# Shaping a minibinder for a Nocardia DUF4254 protein

Our target was a DUF4254 domain-containing protein from Nocardia.

Target sequence: MREMIVRTADYRSRPTLPGWRELSAAFRGAAGCQPGEHLVLRWAHALAHLHRTRITWPTEQTRIDSRRGELRTLIDDWVTVHIQPRQPWSRTTGYGQAVDDMAVAHVAAEIVLSAEHTADELHRAWSHVGYLATCWADLVTEAVDGQRTLPPRPLDHGLATEEPK

Starting minibinder: GVRRRLLYRGIYERPSGQKLFAYVVLVVRDGEPSLEIYVTPLPPPGSPAAARGSDKYRLAIYPVPSPEPSEELIREQVAKLLREVEAELDR

Every structure and outcome we will discuss was computed, and none was measured in a laboratory.

## Candidate 1

We began with Val25Ile/Ala50Leu. On the binder's second strand, Val25 rested against target Leu113, while Ala50, in a loop, had no steady partner.

The modelled interaction got stronger, making this the incumbent, the design on which the next candidate was built. Ile25 reached target Leu122 as well as Leu113, and binder Ser47, Ala51 and Ser54 gained backbone hydrogen bonds to target Tyr131, His128 and Ser127, respectively. The extra methyl group may have filled out a hydrophobic patch, though we cannot credit either substitution alone.

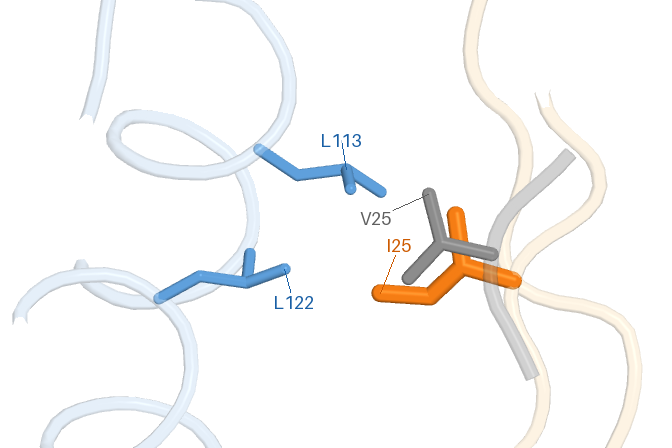
Val25Ile, with the old side chain gray, the new one orange, and target Leu113 and Leu122 blue. In every panel, a dashed line is a polar contact in that particular model; a bond that most other predictions lack is treated as absent in the text.

## Candidate 2

Next came Glu13Lys/Phe21Tyr. Binder Glu13, on the first strand, made no lasting contact; Phe21, on the second, lay against target Ser127 and Gly130.

The pair was computed to be strongly unfavorable and was dropped. The binder could no longer be placed reliably. Perhaps a ring lying so close to a helix had no room for a hydroxyl, but the charge reversal could also have been responsible.

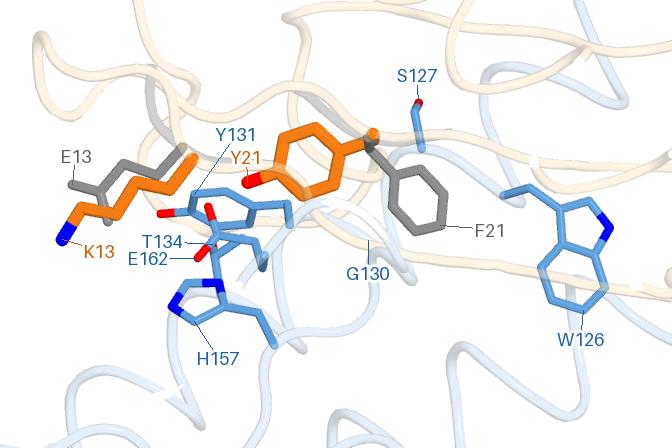
Phe21Tyr and Glu13Lys laid onto the earlier pose, with target residues including Trp126, Ser127, Gly130 and Glu162.

## Candidate 3

Pro44Val replaced a binder loop proline that only grazed target Tyr131.

The modelled interaction got weaker, so proline stayed. Valine found no steady partner, and both the Ser47 backbone bond to target Tyr131 and a salt bridge from binder Asp55 to target Arg124 disappeared. The loop may have rearranged, though these contacts do not establish the cause.

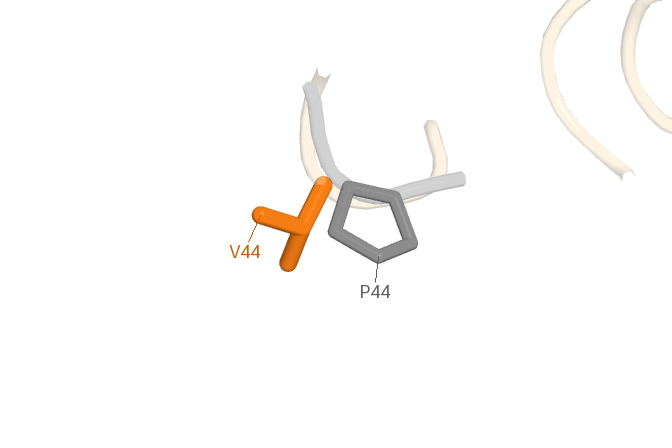
Pro44Val, with no target residue close enough to draw.

## Candidate 4

Now consider Tyr23Phe, on the binder's second strand. The tyrosine hydrogen-bonded to target His123 and leaned against both His123 and Trp126.

This substitution was computed to be favorable and entered the incumbent. Phe23 lost the hydrogen bond, kept both neighbors and added target Leu122. Elsewhere, the binder's Ala51 and Ser54 backbone bonds went, as did Leu42's contact with target Gly130. Burying a hydroxyl means stripping away its water, and here the hydrogen bond may not have repaid that cost.

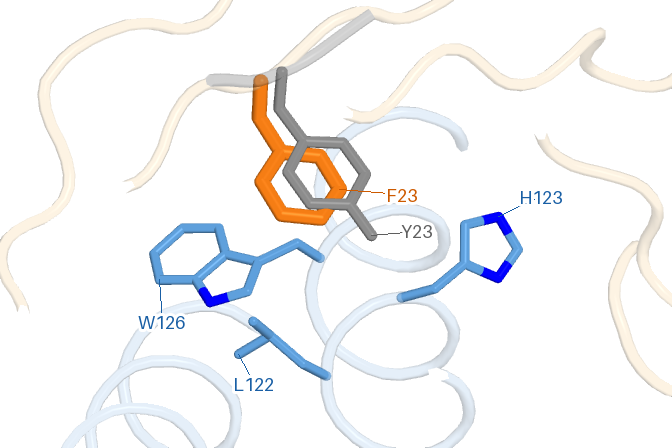
Tyr23Phe beside target Leu122, His123 and Trp126.

## Candidate 5

Phe23Leu then removed the ring that touched target Leu122, His123 and Trp126.

The modelled interaction was about the same, and the incumbent stood. Leu23 retained only Trp126, but the pose shifted and binder Thr40 met target Ser127. That adjustment may have compensated for the smaller side chain.

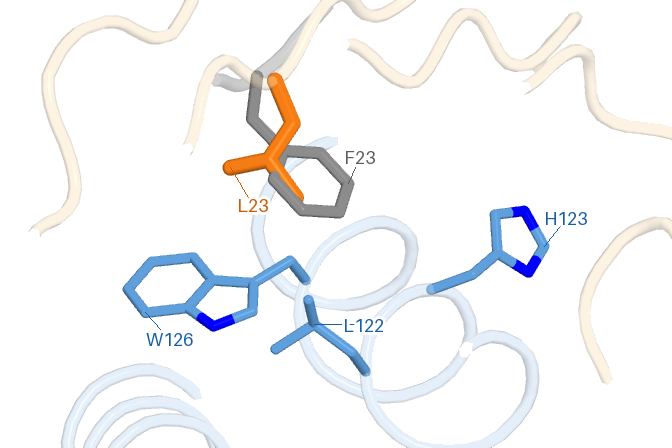
Phe23Leu with target Leu122, His123 and Trp126.

## Candidate 6

Leu6Val/Thr40Arg altered the binder's first and third strands. Leu6 had touched target Trp126, while Thr40 sat against target His123 and hydrogen-bonded to it.

The modelled interaction got much weaker, and neither substitution was kept. There was no trustworthy arrangement to inspect. A long, charged arginine might have crowded His123, or the shorter valine might have missed Trp126; the pairing leaves that open.

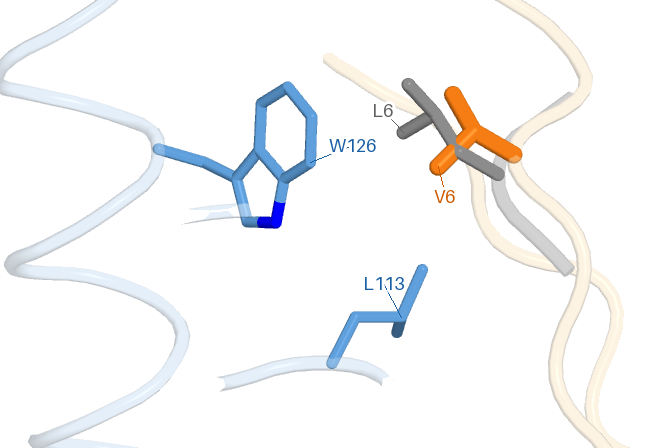
Leu6Val laid onto the earlier pose, with target Leu113 and Trp126.

## Candidate 7

Asp55Ser took the charge off a binder loop residue that just brushed target His123.

It was computed to be neutral and was not carried forward. Serine made no steady contact, suggesting that this position contributed little.

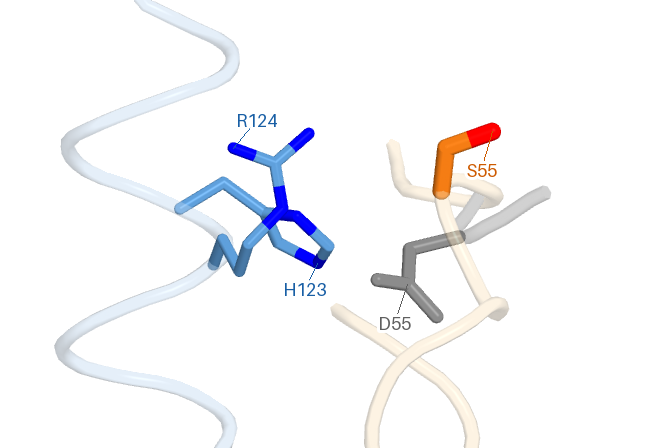
Asp55Ser near target His123 and Arg124.

## Candidate 8

That brings us to Arg9Met, on the binder's first strand. Arginine lay against target Trp20 and Trp126, hydrogen-bonded to Ser24, and sat near the target's Arg28.

The modelled interaction got stronger, giving us a new incumbent. Met9 kept both tryptophans and made a backbone hydrogen bond to target Arg21. The Ser24 bond was lost, along with contacts from binder Phe23 and Tyr38 to target Leu122. Methionine probably preserved the packing of arginine's long hydrocarbon stem while relieving repulsion between positive charges.

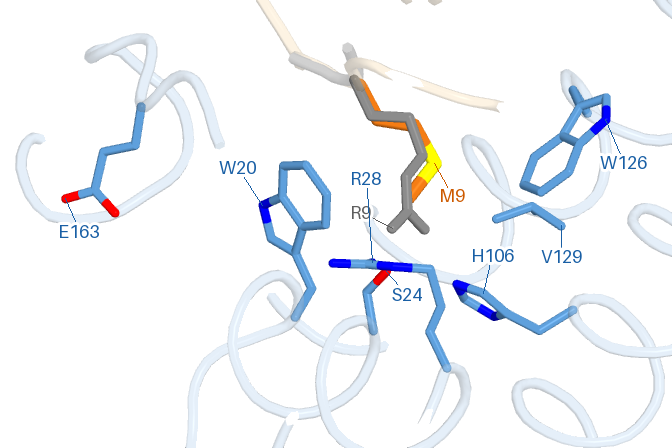
Arg9Met among target residues including Trp20, Ser24, Arg28 and Trp126.

## Candidate 9

Met9Gln/Leu42Phe changed that methionine, beside the target's tryptophans, and a binder loop leucine touching target Gly130 and Tyr131.

The modelled interaction hardly changed, so the incumbent remained. Gln9 kept methionine's contacts and restored the bond to target Ser24, Phe42 added target Thr134, and binder Arg4 reached target Leu122. However, binder Pro45 left target Asp138, and Ser47 lost its backbone bond. Gains and losses may have cancelled, and the result fits a preference for an uncharged residue at position 9.

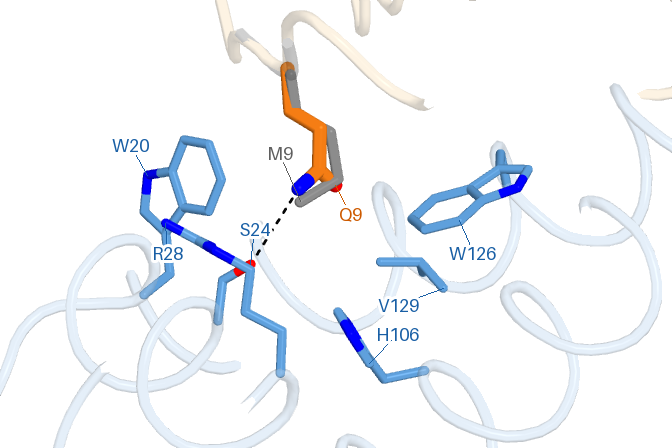
Met9Gln with target residues including Trp20, Ser24, Arg28 and Trp126.

## Candidate 10

In Ile11Val/Pro44Ile, the binder's first-strand isoleucine had contacted target Trp20, Ala133 and Thr134, while the loop proline skimmed Tyr131.

Together they were computed to be roughly neutral and were set aside. Val11 lost Ala133, Ile44 had no steady partner, and the same Pro45 and Ser47 contacts vanished again. Notice that proline was replaced here without the penalty seen in candidate 3, a difference the contacts do not explain.

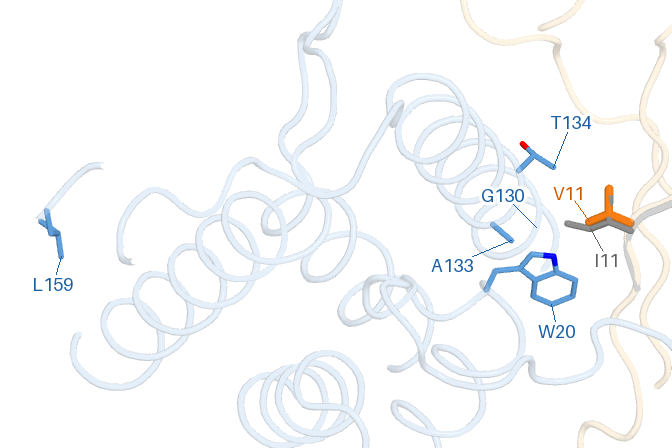
Ile11Val with target residues including Trp20, Ala133 and Thr134.

## Candidate 11

Glu13Val revisited the binder's first-strand glutamate, which had no consistent target contact.

The modelled interaction held level, and glutamate stayed. Valine did not engage the target either, so the negative charge appeared dispensable. Its loss alone was therefore unlikely to explain candidate 2.

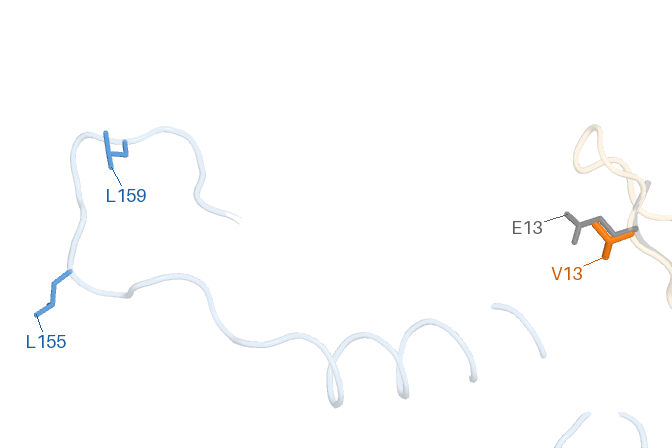
Glu13Val near target Leu155 and Leu159.

## Candidate 12

With Tyr57Val, we turned to a binder loop residue lying across target Ala119, Asp120 and His123. It hydrogen-bonded to both the backbone and side chain of Asp120.

The substitution was computed to be unfavorable, and tyrosine was retained. Val57 touched only His123. Binder Phe23 lost that histidine, Tyr38 traded target Ala119 for Leu122, and Ser47 lost its backbone bond. Valine presumably lacked both the reach and the hydroxyl this polar spot called for. Compare position 23, where a tyrosine hydroxyl had been expendable.

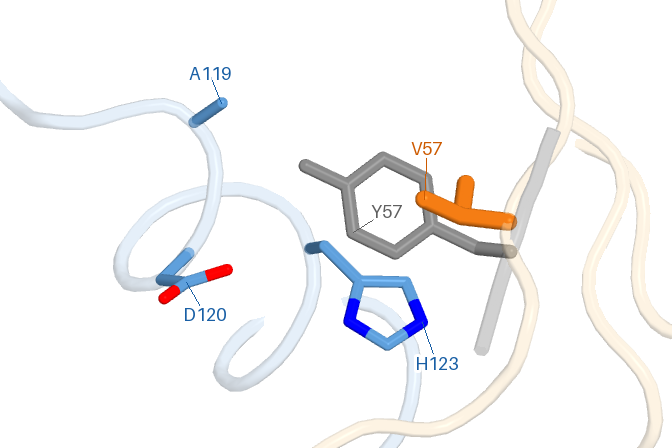
Tyr57Val beside target Ala119, Asp120 and His123.

## Candidate 13

Leu42Ile moved the branch point of the binder loop side chain resting on target Gly130 and Tyr131.

We saw little change in the modelled interaction, and leucine remained. Ile42 kept Tyr131 and exchanged Gly130 for target Thr134, apparently an even trade.

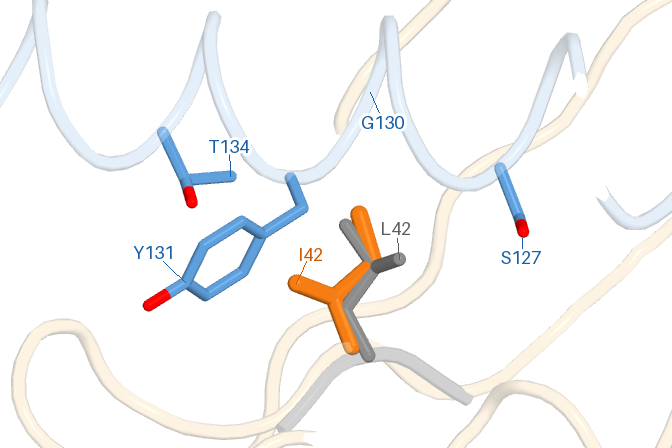
Leu42Ile with target Ser127, Gly130, Tyr131 and Thr134.

## Candidate 14

Arg75Tyr fell in the binder's helix, where arginine had no regular contact with the target.

The computed effect was negligible, leaving the incumbent in place. Tyrosine also stayed unengaged. Elsewhere, binder Arg4 met target Leu122 and binder Asp55 formed a salt bridge with target Arg124, so added contacts did not guarantee a predicted gain.

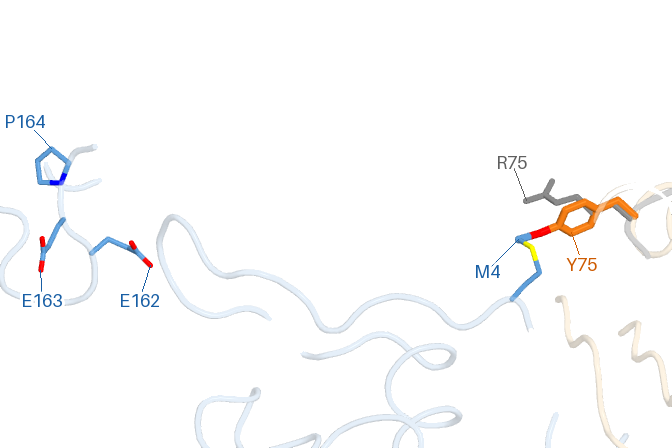
Arg75Tyr with target Met4, Glu162, Glu163 and Pro164.

## Candidate 15

Asp55Thr returned to the binder loop aspartate at the fringe of target His123.

The modelled interaction was essentially unchanged, and aspartate stayed. Threonine likewise only grazed the histidine. Binder Pro45 lost target Asp138 and Ser47 lost its bond to target Tyr131, suggesting that neither contact was essential.

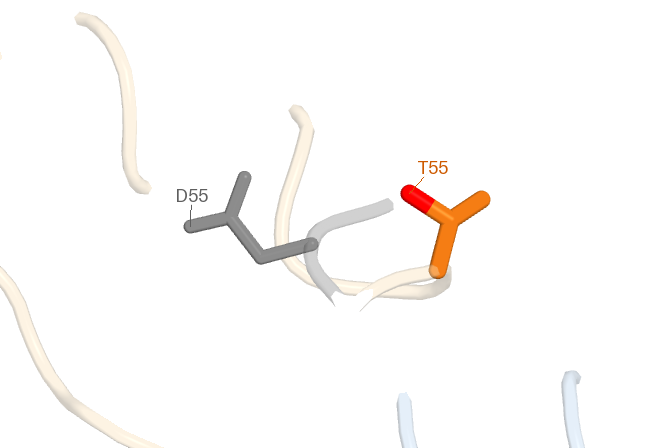
Asp55Thr, with no target residue near enough to show.

## Candidate 16

Leu6Glu put a negative charge on the binder's first strand, where leucine had leaned on target Trp126.

It was computed to make little difference and was not adopted. Glu6 kept the tryptophan contact and formed a salt bridge with target Arg28. Binder Tyr38 gained target Leu122, while Pro45 lost target Asp138. The cost of partly dehydrating a carboxylate may have offset the new attraction.

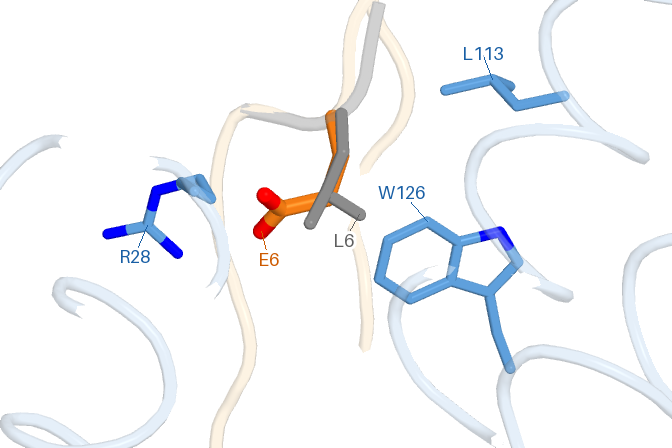
Leu6Glu with target Arg28, Leu113 and Trp126.

## What the predictions favored

The best design was candidate 8, carrying Arg9Met/Tyr23Phe/Val25Ile/Ala50Leu. Its modelled interaction was much stronger than the starting design's, and its interface was confidently predicted.

Final sequence: GVRRRLLYMGIYERPSGQKLFAFVILVVRDGEPSLEIYVTPLPPPGSPALARGSDKYRLAIYPVPSPEPSEELIREQVAKLLREVEAELDR

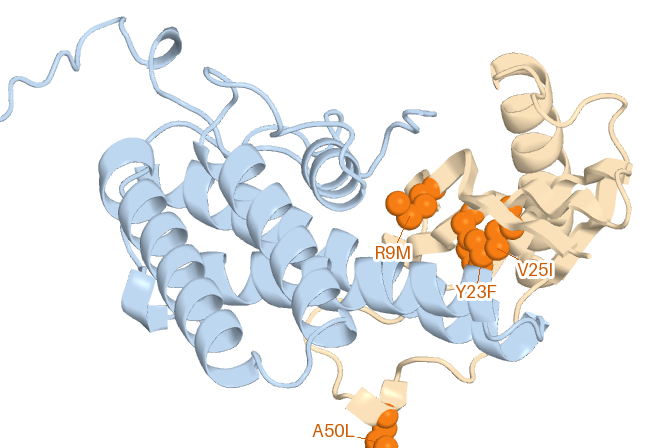
The final complex, with the target pale blue, the binder pale orange, and side chains differing from the start as orange spheres.

So what should we take away? The predictions favored a largely hydrophobic sheet against the target's helices. Binder Leu6, Met9, Phe21 and Phe23 gathered around target Trp126, Met9 and Ile11 covered target Trp20, and Ile25 met target Leu113 and Leu122. Position 9 did best uncharged, and position 23 with a nonpolar side chain, whether phenylalanine or leucine.

Around that core, the predictions favored binder Tyr57 for hydrogen bonding to target Asp120, and tolerated several hydrophobic shapes at position 42 against target Tyr131. Substitutions at binder positions 13, 55 and 75 offered no gain.

They argued against a positive charge at binder position 9, a hydroxyl at 23, valine at 44 or 57, and especially the pairs Glu13Lys/Phe21Tyr and Leu6Val/Thr40Arg. Keeping Phe21 and the small, polar Thr40 would be the cautious choice, although neither was changed alone.